# Swapping side chains on a minibinder against a Roseovarius TetR-family protein

The starting design was a 63-residue minibinder that laid two helices against a TetR-family bacterial regulatory protein from Roseovarius.

Starting design: MWTEEEKERQAARIIAFAAQMERRYERRRRRRRGGDEDDDARDARMLAMMIRYAAFAIRLLYS

Target: MARPALIEDDELLSKLSQTFRETGYEAASVAALASAAGLQKASLYHRFPGGKEQMARDVLTAAEIWLTENVIAALKADGTPRQRLAGMADALNVFYSGGKLSCLLNVLSTDFGKVGPFTEQLRGLMQSLISAIAATLEDAGLESDEAQAKAEQRVSELQGSLIVSRVLETTAPFEQCLNRMKEVPCG

Predicted starting complex, target first:
Amino acid sequence: MARPALIEDDELLSKLSQTFRETGYEAASVAALASAAGLQKASLYHRFPGGKEQMARDVLTAAEIWLTENVIAALKADGTPRQRLAGMADALNVFYSGGKLSCLLNVLSTDFGKVGPFTEQLRGLMQSLISAIAATLEDAGLESDEAQAKAEQRVSELQGSLIVSRVLETTAPFEQCLNRMKEVPCG
Amino acid sequence: MWTEEEKERQAARIIAFAAQMERRYERRRRRRRGGDEDDDARDARMLAMMIRYAAFAIRLLYS
Repeated sequence: MARPALIEDDELLSKLSQTFRETGYEAASVAALASAAGLQKASLYHRFPGGKEQMARDVLTAAEIWLTENVIAALKADGTPRQRLAGMADALNVFYSGGKLSCLLNVLSTDFGKVGPFTEQLRGLMQSLISAIAATLEDAGLESDEAQAKAEQRVSELQGSLIVSRVLETTAPFEQCLNRMKEVPCG
Repeated sequence: MWTEEEKERQAARIIAFAAQMERRYERRRRRRRGGDEDDDARDARMLAMMIRYAAFAIRLLYS
């Protein structure tokens, strides 16, 4: 009886995620979220009694699951480190809509030094991604400290390329970043 | 704004990724040989979620 709602919840969370990414967390009104979902506000509150914060937390959890199943899993899959890095890059291309979508993690983050409602979840997700990339680079022969530094650099470049691609209105910086992410550094 | 070539290139990559993931989940189901309904249900949910992300990505590219 309740499980048809799970499939609908995945679609619902996707529409809420779209709104958050387009407007930002603070600017997203419950009215706009309801409109995007095709629901009345009362129906949205019934499904999310914790309101906008719960909606954003559930959206972030869905994104975390997606990244785990498609990006981190690719880094842990069978194959060479290069093949695993390529799988990650392909999944990231989908996650960021070919470079057009702003990063949900940035949209939900707060100012430096402040604890927001999503801070711990965002930190954990970022740390998981960096760790998985570093482990793959270690498998490719990099020393542990070097692998960690390179993984951090690649995640930093990814975020920067999304901003530059949006500002310059072209996919080239994002695509070039993904191409570099597929490479095994020579050291 | 993005050129039509950029949109088409990225859409093709996203479609190819979705097709690859569908084949991966199908192979996993076949290897399980009818035995594990919980794993099959989890894979179906993850595939549906992946398809939804891919569909959204394509819609956004052409919006």

At the binder's N-terminus, Trp2 rested against the target loops carrying Gly99 and Glu169. Along helix 1, Arg9 and Arg13 formed salt bridges with target Glu175, while Ile14 and Phe17 covered target Val94. Helix 2 set Tyr53 against target Trp66 and Phe95, and paired Arg52 with target Glu11.

All structures and effects described here came from computation, not from experiment. Each candidate was made from the best design so far, the incumbent, and compared with it.

## 1. M46K and F56S

On helix 2, Met46 lay against target Ile65 and Glu69, and Phe56 against target Gln18 and Leu101. The candidate was a better predicted binder and became the incumbent.

Lys46 stayed beside target Glu69, Ser56 only grazed target Ser14, and binder Arg52 gained a salt bridge to target Asp10. Better charge matching may have outweighed the lost aromatic packing, though neither swap was tested alone.

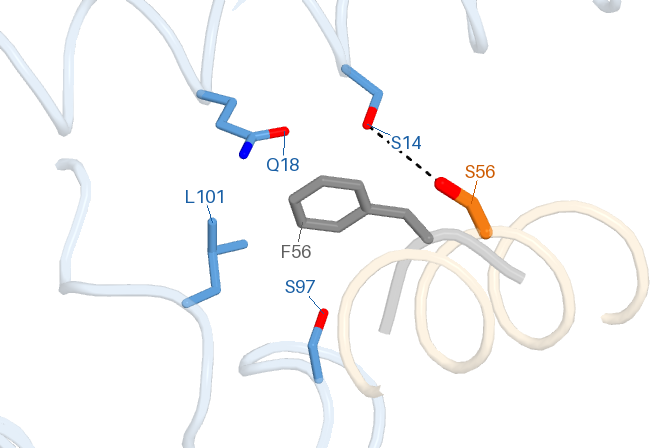
F56S, with the old side chain in gray, the new one in orange, and target Ser14, Gln18, Ser97 and Leu101 in blue. Dashes in these pictures mark polar contacts in a single prediction; the discussion ignores those that don't recur across predictions.

## 2. A54E and L61M

Both helix 2 residues made only light contact, Ala54 with target Val94 and Leu61 with target Ser97 and Lys100. The swaps brought a large predicted loss.

No reliable pose emerged. One possible cause was the cost of placing a charged glutamate beside a hydrophobic patch.

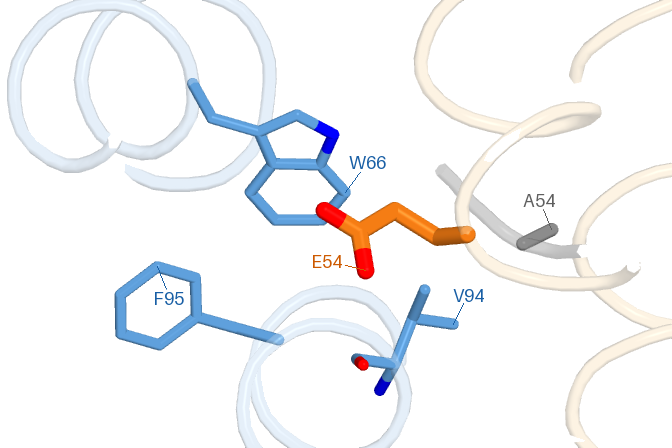
A54E laid onto the incumbent's pose, near target Trp66, Val94 and Phe95.

## 3. I14S and M50L

Ile14 on helix 1 pressed against target Val94, while Met50 on helix 2 brushed target Trp66 and Asn70. The modelled interaction got much weaker.

The binder could not be placed with confidence. Small, polar serine probably failed to cover the valine as isoleucine had, although Leu50 may have contributed.

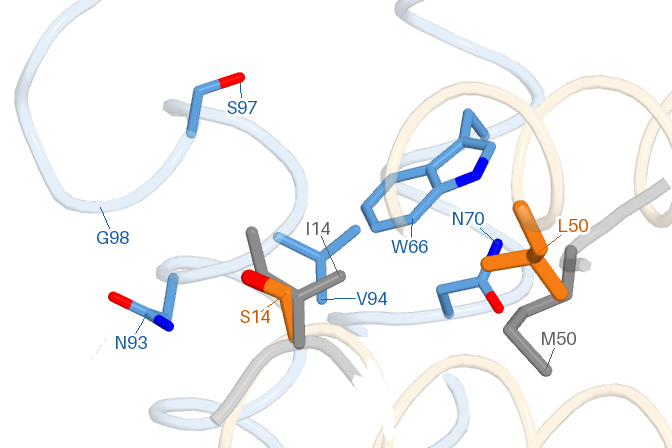
I14S and M50L, with target Trp66, Asn70, Val94 and Ser97.

## 4. R9E and R13M

Arg9 and Arg13, a turn apart on helix 1, both formed salt bridges with target Glu175. This candidate was predicted to bind far more weakly.

Its pose was uncertain, but the chemistry suggested a reason: the target glutamate lost both positive partners, and one was replaced by a repelling charge.

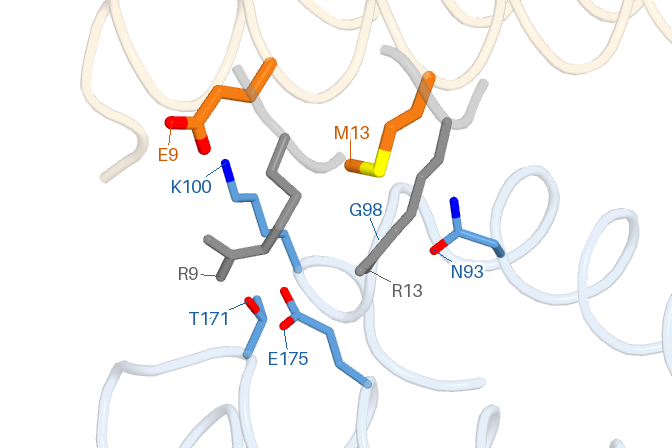
R9E and R13M, with target Asn93, Thr171 and Glu175.

## 5. R13A and R52V

Arg13 tied helix 1 to target Glu175, and Arg52 tied helix 2 to target Asp10. Replacing them was predicted to be deleterious.

There was no dependable model of the new contacts. Neither alanine nor valine can form a salt bridge, so each helix presumably lost an electrostatic anchor.

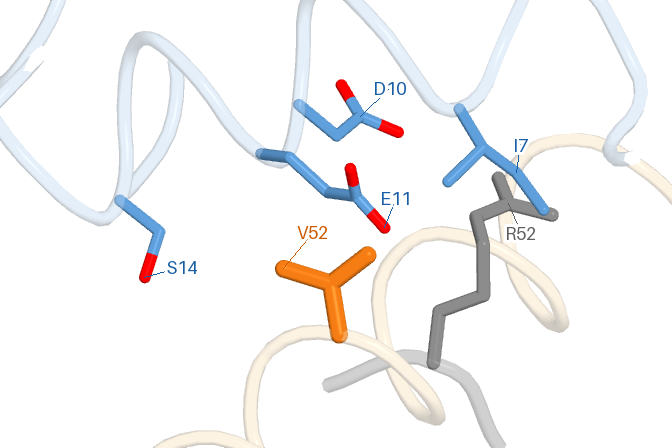
R52V, with target Ile7, Asp10, Glu11 and Ser14.

## 6. W2Q and A54M

Binder Trp2 spanned target Gly98 to Lys100 and Glu169 to Thr171, whereas Ala54 scarcely reached target Val94. The result was a much poorer predicted binder.

No convincing pose was found. Glutamine may have been a poor substitute for a broad ring, or position 54 may have lacked room for a long side chain, which would also fit candidate 2.

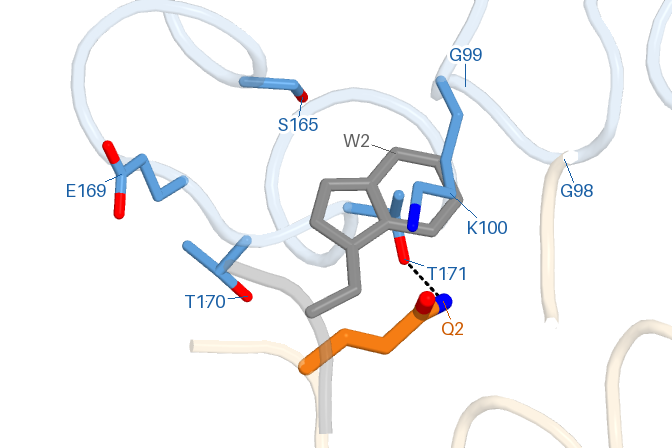
W2Q, with target Gly99, Lys100, Glu169, Thr170 and Thr171.

## 7. A57Q and S63R

Ala57 on helix 2 sat against target Ser97, and the backbone of the terminal Ser63 hydrogen-bonded to target Lys100. A large predicted gain made this candidate the incumbent.

Gln57 hydrogen-bonded to the backbone of target Val94 and Phe95, and through its own backbone to target Ser97. Arg63 kept the existing hydrogen bond and added a salt bridge to target Glu22. Glutamine's amide could reach main-chain groups that a methyl could not satisfy, which probably helped, but the two swaps' shares could not be separated.

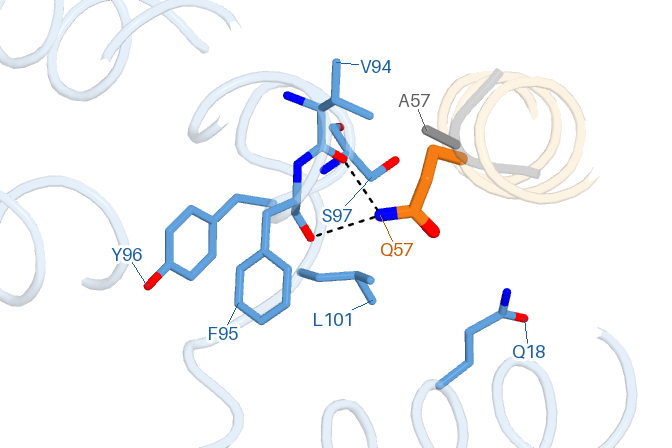
A57Q, with target Val94, Phe95, Tyr96 and Ser97.

## 8. F17L and Q57F

Phe17 on helix 1 nestled among target Trp66, Asn70, Asp90, Ala91 and Val94, while Gln57 held the target backbone at Val94 and Phe95. Together the swaps were predicted to be strongly deleterious.

The complex had no trustworthy arrangement. Phenylalanine could not supply glutamine's side-chain hydrogen bonds, and leucine likely filled the ring's site less well.

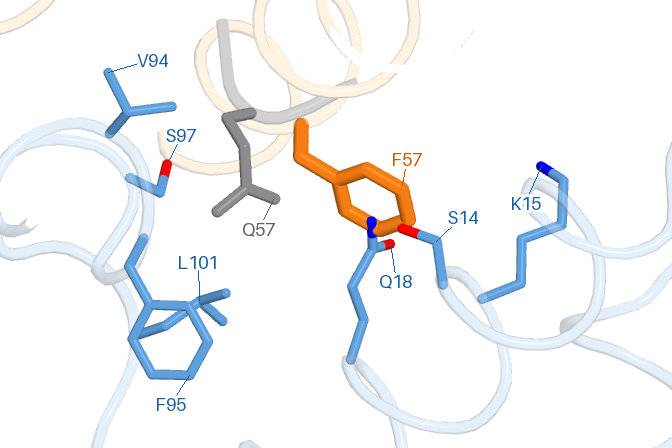
Q57F laid onto the incumbent's pose, near target Gln18, Val94, Phe95 and Ser97.

## 9. F17L and R45T

Phe17 occupied the patch around target Ala91 and Val94, while Arg45 on helix 2 had no consistent target contact. Predicted binding was far weaker.

The pose was again unresolved. Because Arg45 contributed little directly, suspicion fell on the loss of the ring, although threonine can also destabilize a helix.

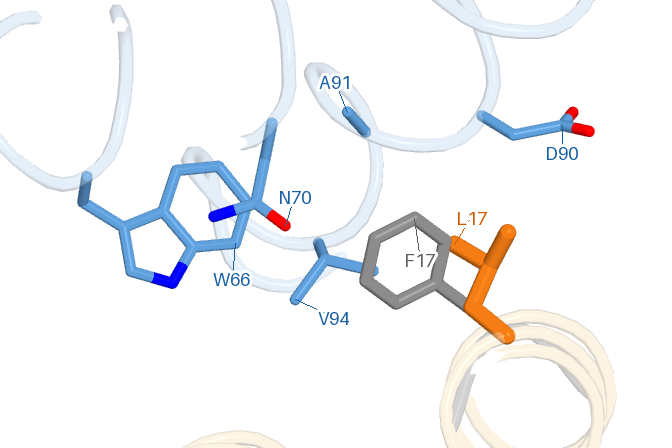
F17L laid onto the incumbent's pose, near target Trp66, Asp90, Ala91 and Val94.

## 10. Q10E and F17W

Gln10 on helix 1 hydrogen-bonded to target Asn93 and the backbone of target Gly98. Two turns along, Phe17 lay on target Ala91 and Val94. The pair of swaps gave a large predicted loss.

No clear binding mode remained. Glutamate lacks glutamine's hydrogen-bond donor, and tryptophan may have been too bulky, so either could have been responsible.

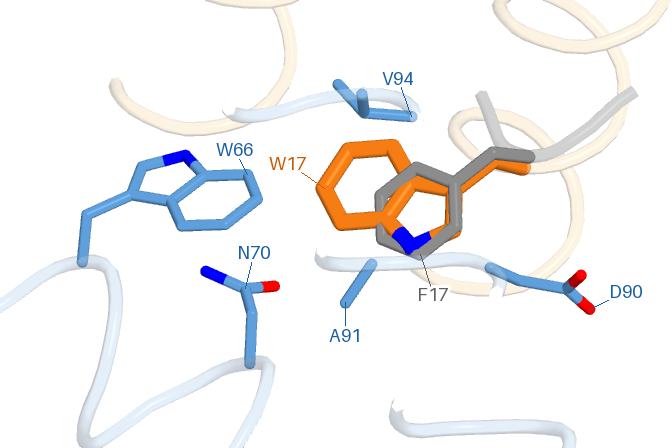
F17W, with target Trp66, Asn70, Asp90, Ala91 and Val94.

## 11. W2F and Y53F

Binder Trp2 lay across the target loops around Gly99 and Thr170, and Tyr53 on helix 2 touched target Trp66 and Val94. This candidate was predicted to bind more tightly, and both swaps were carried forward.

Phe2 kept most of the loop contacts, Phe53 added target Phe95, and binder Arg52 gained a salt bridge to target Glu11. Dropping tyrosine's hydroxyl plausibly suited the hydrophobic patch, while a smaller ring seemed sufficient at position 2.

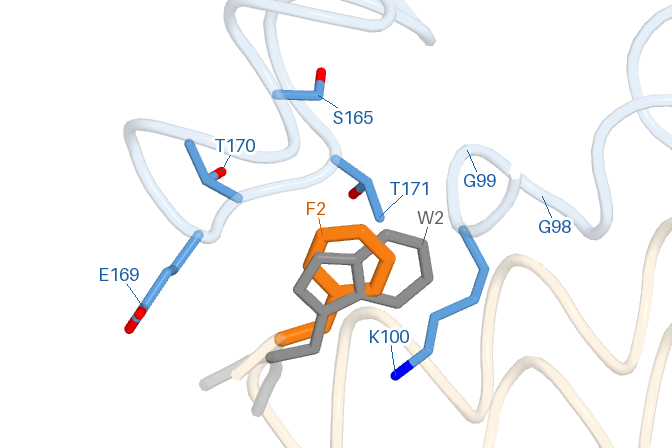
W2F, with target Gly99, Lys100, Glu169, Thr170 and Thr171.

## 12. Q10I and R13M

On helix 1, Gln10 made hydrogen bonds to target Asn93 and Gly98, and Arg13 paired with target Glu175. The modelled interaction got weaker.

The binder shifted, with Ile10 meeting target Ser97 and Lys100, and Met13 meeting target Asn93 and Val94. Binder Arg24 gained hydrogen bonds, but the N-terminus lost part of its hold. The new contacts apparently did not repay those given up.

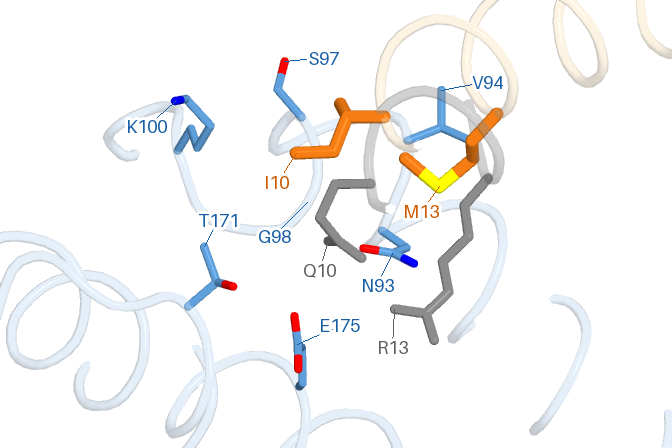
Q10I and R13M, with target Asn93, Val94, Ser97, Lys100 and Glu175.

## 13. R13K and M49R

Arg13 formed a salt bridge with target Glu175, and Met49 on helix 2 leaned on target Asp10. The swaps were predicted to be about neutral, so the incumbent stayed.

Lys13 kept the salt bridge, suggesting that positive charge mattered more there than arginine's shape. Arg49 touched target Asp10 without forming a salt bridge.

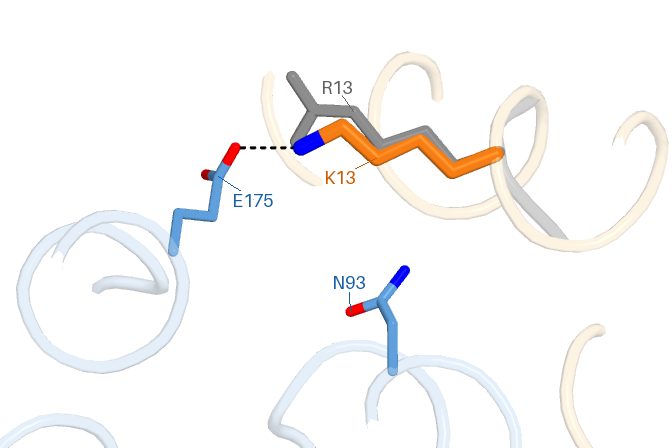
R13K, with target Asn93 and Glu175.

## 14. E6R and R63I

Glu6 on helix 1 hydrogen-bonded to target Thr170, and the terminal Arg63 paired with target Glu22. The candidate was a poorer predicted binder.

Arg6 formed a salt bridge with target Glu175, while Ile63 offered only a backbone hydrogen bond to target Lys100. Binder Met1 and Phe2 lost contact with target Glu169. The new salt bridge probably could not offset the losses at both ends of the binder.

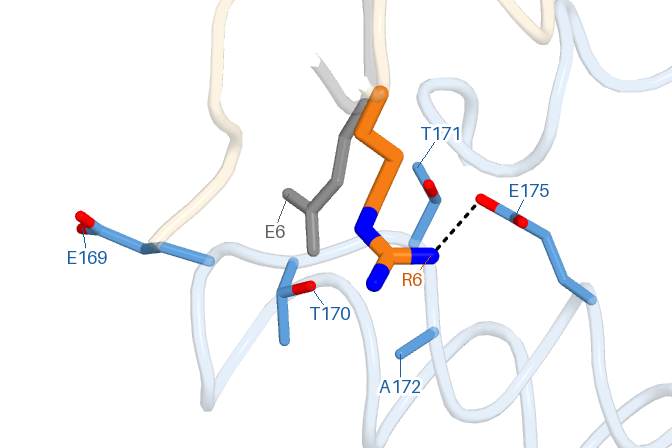
E6R, with target Glu169, Thr170, Ala172 and Glu175.

## 15. K46I and F53M

On helix 2, Lys46 formed a salt bridge with target Glu69, and Phe53 fitted against target Trp66, Val94 and Phe95. The modelled interaction became far weaker.

No pose could be trusted. The loss of a charge pair, of aromatic packing, or of both offered a likely explanation.

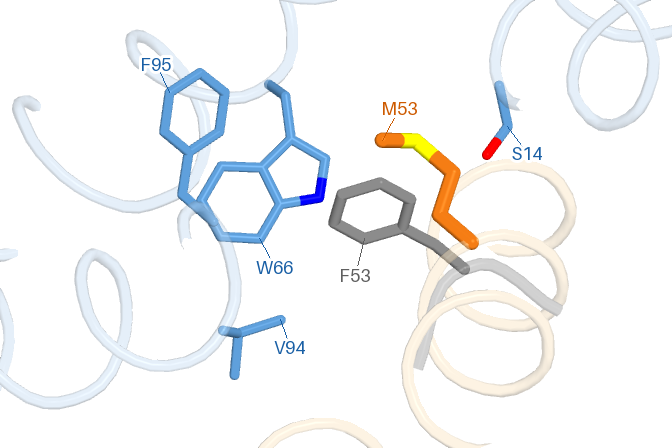
F53M, with target Ser14, Trp66, Val94 and Phe95.

## The final design and what this target wants

Candidate 11 was the best overall. It carried W2F, M46K, Y53F, F56S, A57Q and S63R, had a confidently modelled interface, and was a far better predicted binder than the start.

Final design: MFTEEEKERQAARIIAFAAQMERRYERRRRRRRGGDEDDDARDARKLAMMIRFAASQIRLLYR

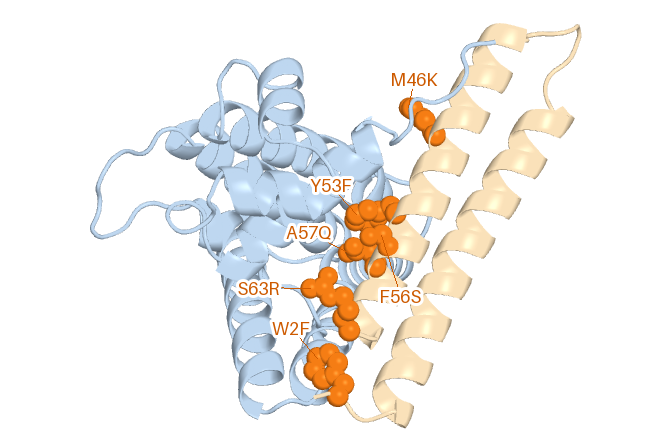
The final complex, with the target in pale blue, the binder in pale orange and the side chains that differ from the start as orange spheres.

Because swaps came in pairs, preferences at single positions remained inferences. The predictions favored a hydrophobic center, with binder Ile14, Phe17 and Phe53 around target Val94, and binder Gln57 hydrogen-bonding to the adjacent target backbone. They also favored an aromatic ring at binder position 2 against the target loops, supported by hydrogen bonds from binder Glu6 and Gln10.

Around that center, the predictions favored positive side chains facing target acids: binder positions 9 and 13 toward Glu175, 46 toward Glu69, 52 toward Asp10 and Glu11, and 63 toward Glu22. They argued against removing or reversing those charges, enlarging Ala54, exchanging Phe17 for leucine or tryptophan, and making Gln10 or Gln57 hydrophobic.